The target is a bacterial YCII-related domain-containing protein. Its site combines a helical face rich in aromatic and aliphatic side chains with neighbouring strands and more polar loops. The binder is a 126-residue nanobody, numbered sequentially rather than by an antibody scheme.

Target sequence: MKEFSLLFRMDITSEEAQPSPELLQTYLAQWSTWISKLSNQEVLAPGGNHFSREGKVLRSNNEITDGPYTAQQQSVAGYILVYAQDLEAASVLASECPILQGENTSVEVREIAVPGKL

Starting nanobody: AVQLQASGGGFVQPGGSLRLSCAASGFTLSDYNMGWFRQAPGKEREFVSAISSSGGSTYYADSVKGRFTISRDNSKNTVYLQMNSLRAEDTATYYCARVILLRLYGDEPQAVPDVWGQGTQVTVSS

Computed backbone of the complex, before any changes:
Amino acid sequence: MKEFSLLFRMDITSEEAQPSPELLQTYLAQWSTWISKLSNQEVLAPGGNHFSREGKVLRSNNEITDGPYTAQQQSVAGYILVYAQDLEAASVLASECPILQGENTSVEVREIAVPGKL
Amino acid sequence: AVQLQASGGGFVQPGGSLRLSCAASGFTLSDYNMGWFRQAPGKEREFVSAISSSGGSTYYADSVKGRFTISRDNSKNTVYLQMNSLRAEDTATYYCARVILLRLYGDEPQAVPDVWGQGTQVTVSS
């Protein structure tokens, strides 16, 4: 089994994207269902986390900007770690992520490489 | 097998206090964030409190802020909920859960359960 990071991207800066309390509860229930499925299949690894909206981006031209790295109005909001046989299997696990129901959202699937064997 | 067992519930008068415990087995508690949820009869299960894996960050539902305190003792593989100034509306079955903390919306992370414990009853009545 290999280990993969599932990186969640969405617009984390817009106040207009905030759901109502009732809709948020529905989203959280969907997330809990998906995460529980991964845990029950014993493919959820420890170590996932979330990010605040604060940050800095330091660039090679000595430019520093505040906030998270943002591209196409998306920033990394958080990540989880999963075990899978290969990238295709990890992608199948990620395909059920509730974030994919949103507009302008994504989940990026990346293998955590063994040091020195890229 | 991953198991969570909440205990310490009981009958208490309004204004009283209780301390709940959640014993974890089958995983290393210090690797995971933990939370408390509750469910009153005829209502949906609701978030109460969460604590980060290190214990450095704690989160509370508005209805319990200032009255409830979550803590953890990783050496005992146990999470606690100290409940003070209890009210009738706090009557519920209380569940501990292993959670993922995600910032999906707003300024605070949301607790997303992946493993549920068996509950303990808290009854607040005169």

Nothing here was measured; both the structures and the outcomes are computed predictions.

CDR3 supplies nearly all of the starting interface, with L102, L104 and V112 gathered around target W31. The starting nanobody is the first working design, and every change is made on the nanobody.

The first design is R103G/Y105F/G106K/Q110R. R103 hydrogen-bonds to the backbone of target F51, Y105 lies against target M10, P19, L24 and Y27, the G106 backbone bonds to target Q18, and Q110 rests on target L28. In predicted binding, the working design has a large advantage. The variant cannot be placed reliably, so no single change can be blamed.

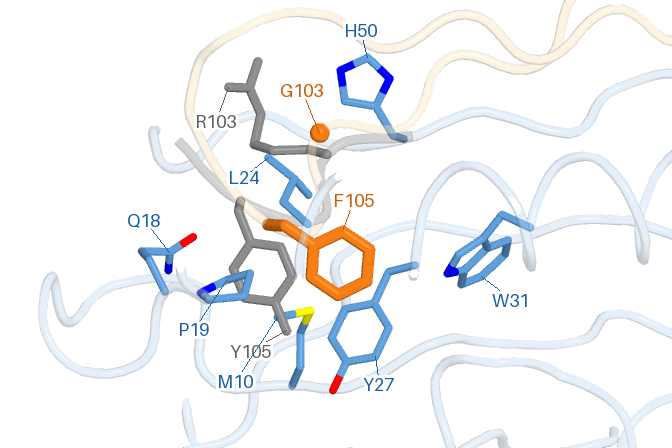
Y105F and R103G, with old side chains gray, new ones orange, and target residues including P19, Y27 and H50 blue. Only one of the repeated predictions is pictured each time, with dashes for its possible hydrogen bonds; the discussion ignores those that don't recur across predictions.

Next is L101Y/L102T/G106Q/P113D. L101 lies against target H50 and L102 against target F8 and W31, while the G106 backbone bonds to target Q18 and that of P113 to target S32 and S36. The variant is predicted to perform far worse than the working design. Its pose is uncertain, though polar threonine may suit the aromatic patch poorly.

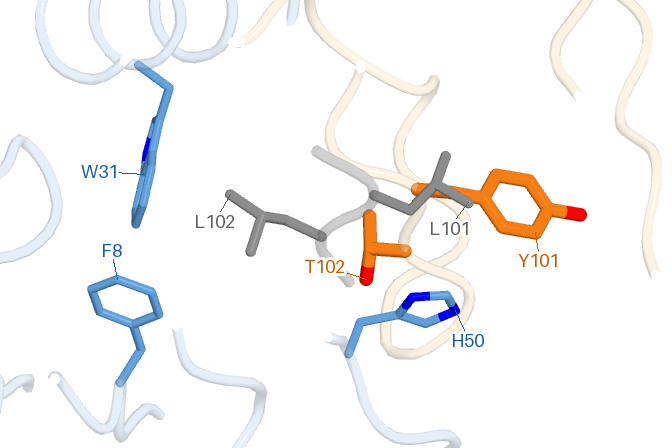
L101Y and L102T, overlaid on the earlier pose, with target F8, W31 and H50.

D114L replaces an aspartate that touches target I35, S39 and L44 and bonds through its backbone to target S36. This renders the nanobody a much weaker binder in the model. No dependable pose emerges, but a bulkier, nonpolar side chain may fit badly beside the helix's serines.

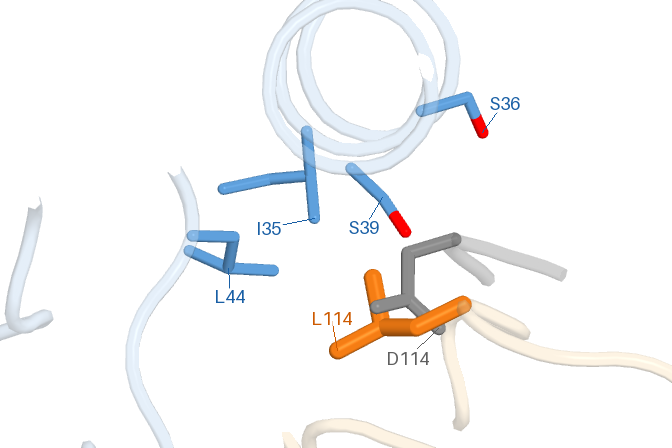
D114L beside target I35, S36, S39 and L44.

L101F/A111P alters the leucine on target H50 and an alanine with no consistent contact. Predicted binding deteriorates. The pose is unresolved, so contacts cannot say whether the ring or the proline's backbone restriction is responsible.

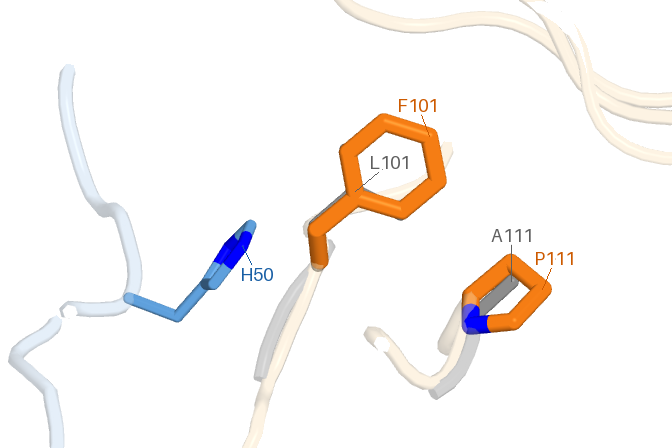
L101F and A111P with target H50.

Y32L/R103D/P109Q/P113H changes the CDR1 tyrosine on target P46, the arginine by target F51 and S52, and the prolines by target H50 and S32. The prediction favors the working design by a wide margin. There is no trustworthy pose, though losing two prolines could loosen CDR3.

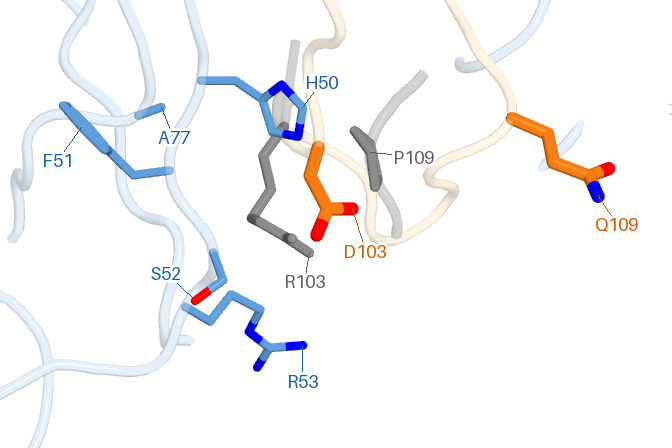
R103D and P109Q near target H50, F51, S52 and R53.

I100V trims one carbon from a CDR3 residue that only grazes target I35 and I80. The variant is predicted to perform better and becomes the working design. Valine brushes the same residues plus target L44, and binder D114 gains a hydrogen bond to target S39. The smaller side chain may let the base of the loop settle differently.

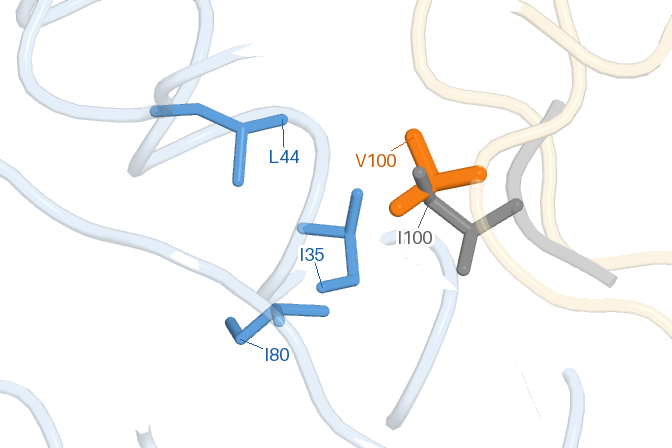
I100V among target I35, L44 and I80.

Y105N removes a ring that now sits on target P19, L24 and Y27 and hydrogen-bonds to target W31. It leaves the nanobody with far weaker predicted binding. The complex is no longer well defined, plausibly because asparagine is too short and polar to cover this patch.

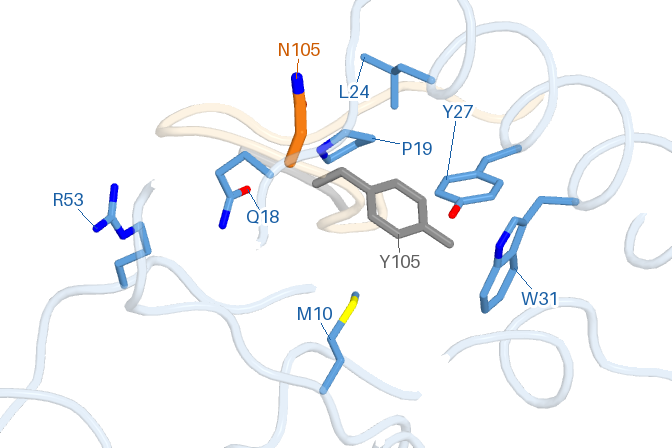
Y105N with target P19, L24, Y27 and W31.

In N33D/V100I/L101F/R103G, N33 has no regular partner, V100 skims target I35, L44 and I80, L101 skims target N49 and H50, and R103 leans on that histidine. Modelled binding deteriorates. D33 stays unengaged, I100 meets target I35, and F101 packs and backbone-bonds with target H50, while G103 hardly reaches it. Undoing the valine and adding a flexible glycine may outweigh those gains.

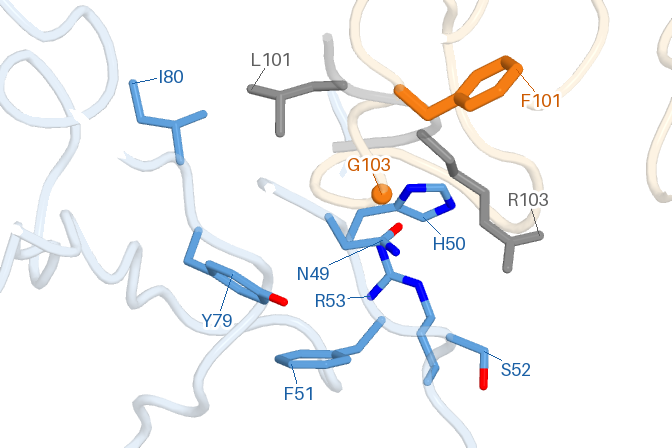
R103G and L101F near target N49, H50 and F51.

Q110F replaces the glutamine resting on target L28. The predicted advantage goes to the working design. Phenylalanine touches the same leucine, but the hydrogen bonds from P113 to target S32 and from D114 to target S39 disappear. The ring perhaps shifts the end of CDR3 without finding a new partner.

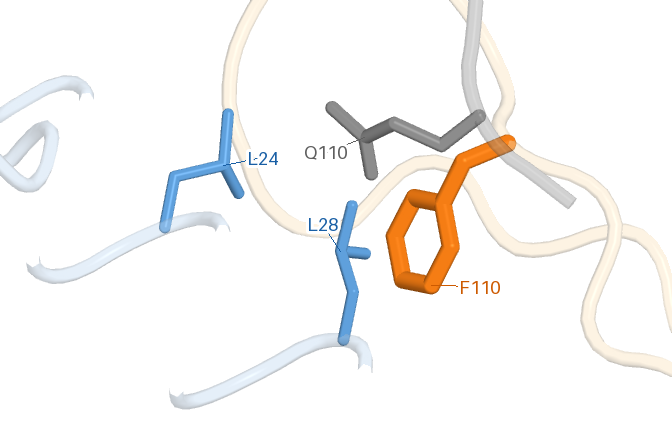
Q110F beside target L24 and L28.

R98Y/Y105A/D107E/Q110L involves the R98 hydrogen bond to target S39, the Y105 ring by target Y27, the D107 salt bridge to target R53, and the Q110 contact with target L28. The variant is expected to perform far worse than the working design. It has no reliable pose. Shrinking position 105 is a reasonable suspect, given Y105N.

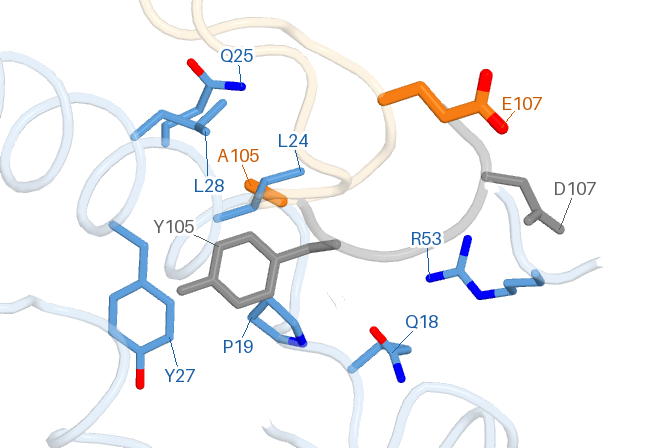
Y105A and D107E, overlaid on the earlier pose, with target P19, L24, Y27 and R53.

S53Y/R103F/L104Y/D107K changes a CDR2 serine without a steady partner, plus the residues meeting target H50, W31 and R53, respectively. The set renders predicted binding much weaker. Placement is uncertain, but lysine cannot keep the salt bridge and would probably repel target R53.

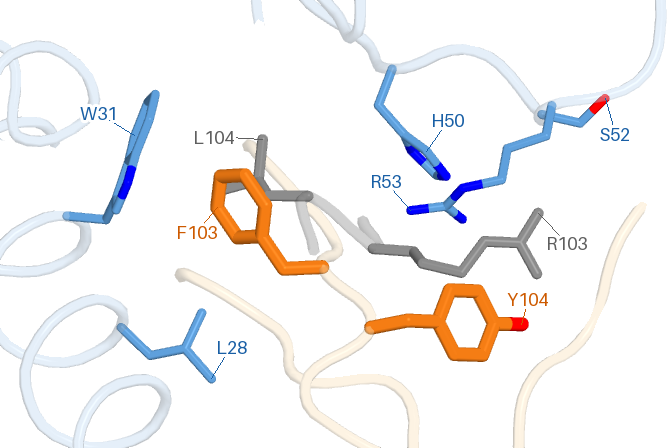
L104Y and R103F, overlaid on the earlier pose, with target W31, H50 and R53.

P113S swaps the proline whose backbone bonds to target S32. Computed binding deteriorates. Serine keeps that bond, so the contacts do not explain the loss; proline's rigidity may help hold the loop's shape.

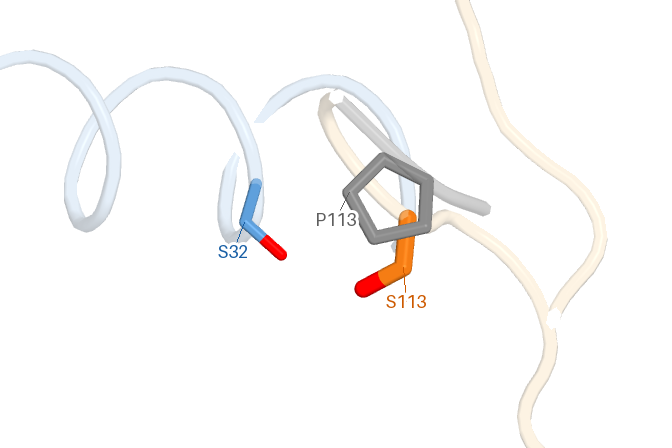
P113S next to target S32.

Y105F/V112I removes the hydroxyl from the tyrosine bonded to target W31 and enlarges the valine against target W31, S32 and I35. The predicted advantage goes to the variant, and both changes join I100V in the working design. F105 still covers target P19, L24 and Y27, and I112 touches target W31 and S32. L104 also reaches target Y27, and D114 regains its backbone bond to target S36. The hydroxyl looks dispensable, though either change could supply the gain.

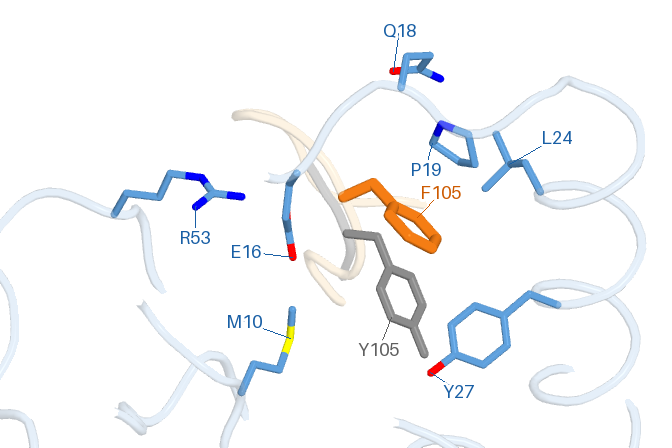
Y105F with target P19, L24 and Y27.

R103G alone removes an arginine that bonds to the target F51 backbone and touches target S52, while sitting near the like-charged target R53. The variant performs far worse than the working design in the model. Glycine only grazes target H50 and A77. L104 loses target Y27, and the backbone bonds from G106 to target R53 and from D114 to target S36 vanish. Such scattered losses suggest that the whole loop shifts or slackens.

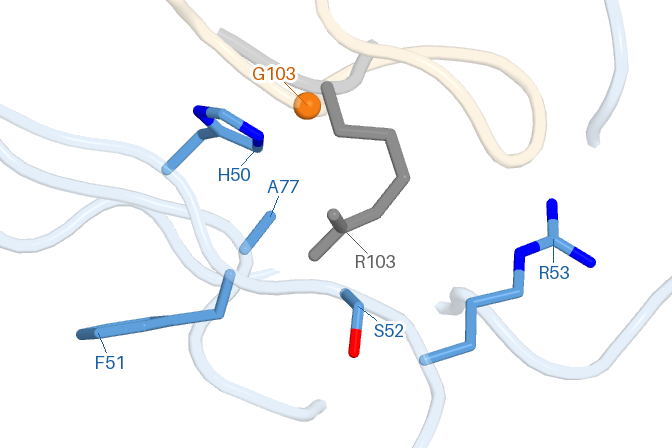
R103G near target H50, F51, S52, R53 and A77.

L101T/L104A/I112F/P113T changes the leucine on target H50, the leucine on target Y27 and W31, the isoleucine on target W31 and S32, and the proline bonded to that serine. Together they make the nanobody a far weaker predicted binder. No clear pose remains, perhaps because much of the hydrophobic surface is reshaped at once.

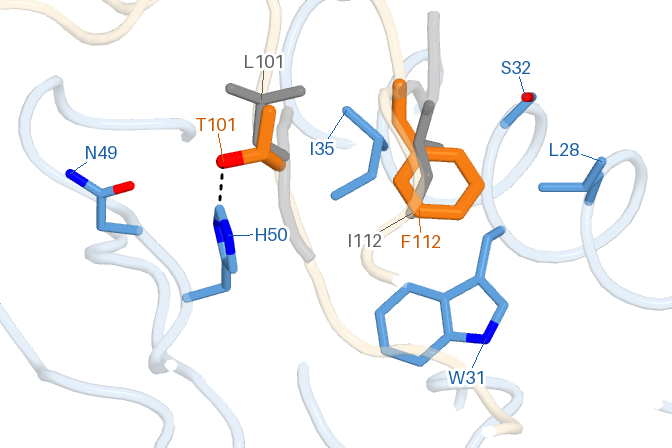
I112F and L101T with target W31, S32, I35 and H50.

In N33D/S53G/R103P/D114G, the first two residues lack steady contacts, R103 meets target F51 and S52, and D114 meets target I35, S36 and S39. Predicted binding improves, and all four enter the working design. D33 and G53 remain unengaged, P103 rests on target A77, and G114 keeps the backbone bond to target S36. Y32 gains target A45, V100 settles on target I35 and S54 bonds to target N49, while R98 loses its bond to target S39. Proline may relieve charge repulsion while bracing the loop as glycine cannot, but its contribution is not isolated.

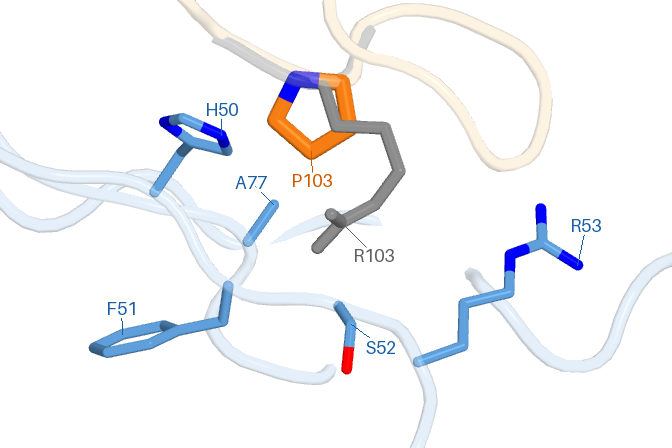
R103P near target H50, F51, S52, R53 and A77.

D31N/S54G/L104F/P109L alters D31 on target P46, S54 bonded to target N49, L104 on target Y27 and W31, and P109 on target H50. The working design holds the predicted advantage. N31 and L109 keep their partners and F104 adds target L28, but G54 loses the hydrogen bond. That loss, or a looser loop without P109, may outweigh the extra packing.

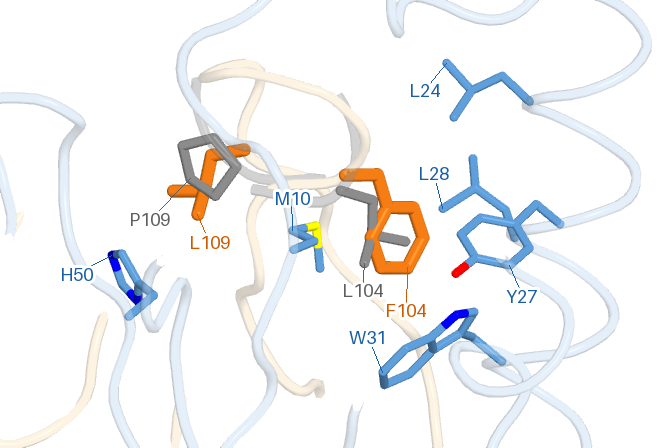
L104F and P109L with target Y27, L28, W31 and H50.

D31Y/F105R replaces the aspartate on target P46 and the ring on target P19, L24 and Y27. The variant is predicted to perform on par with the working design, which is kept. Y31 retains target P46 and adds a backbone-to-backbone bond with target G47. R105 lies along target Q18, P19 and L24 and bonds to the P19 backbone, though both it and L104 lose target Y27. Arginine's long chain may partly stand in for the ring, or Y31 may offset a loss.

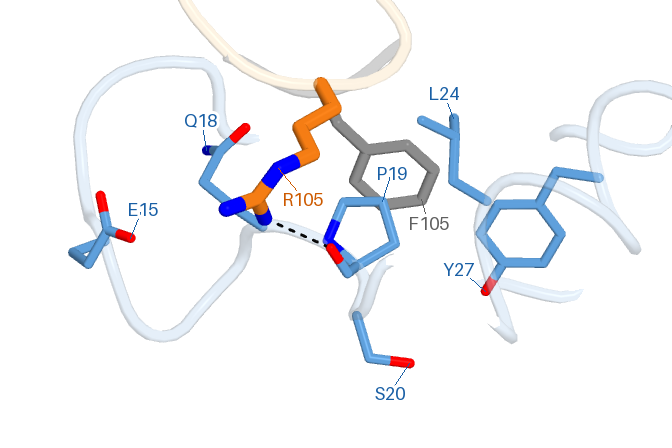
F105R beside target Q18, P19, L24 and Y27.

The best design overall carries N33D/S53G/I100V/R103P/Y105F/V112I/D114G. It is predicted to bind far better than the starting nanobody, with a confidently modelled interface.

Final nanobody: AVQLQASGGGFVQPGGSLRLSCAASGFTLSDYDMGWFRQAPGKEREFVSAISGSGGSTYYADSVKGRFTISRDNSKNTVYLQMNSLRAEDTATYYCARVVLLPLFGDEPQAIPGVWGQGTQVTVSS

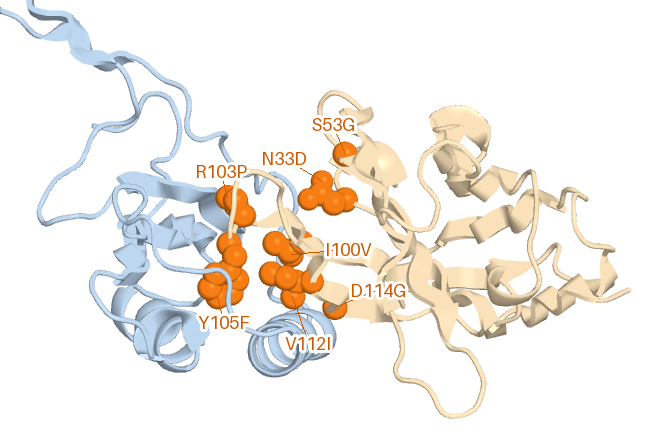
The final complex, with the target pale blue, the nanobody pale orange, and side chains that differ from the start as orange spheres.

For this target, the predictions favor a hydrophobic CDR3 with a well-held shape. L102, L104 and I112 surround target W31, L101 lies on target H50, and valine is preferred to isoleucine at 100. Position 105 appears to need a side chain large enough to span target P19 and L24, with phenylalanine in the best design. Proline is preferred to serine at 113, and prolines at 103 and 109 may add support. Around this core, D107 pairs with target R53, the backbones of 113 and 114 bond to target S32 and S36, and binder S54, Y59 and E44 bond to target N49, H50 and Q25, respectively.

The predictions argue most directly against glycine at 103, asparagine at 105, phenylalanine at 110 and leucine at 114. Shrinking the CDR3 leucines or reversing the charge at 107 also looks unfavorable, though that evidence comes only from combined changes.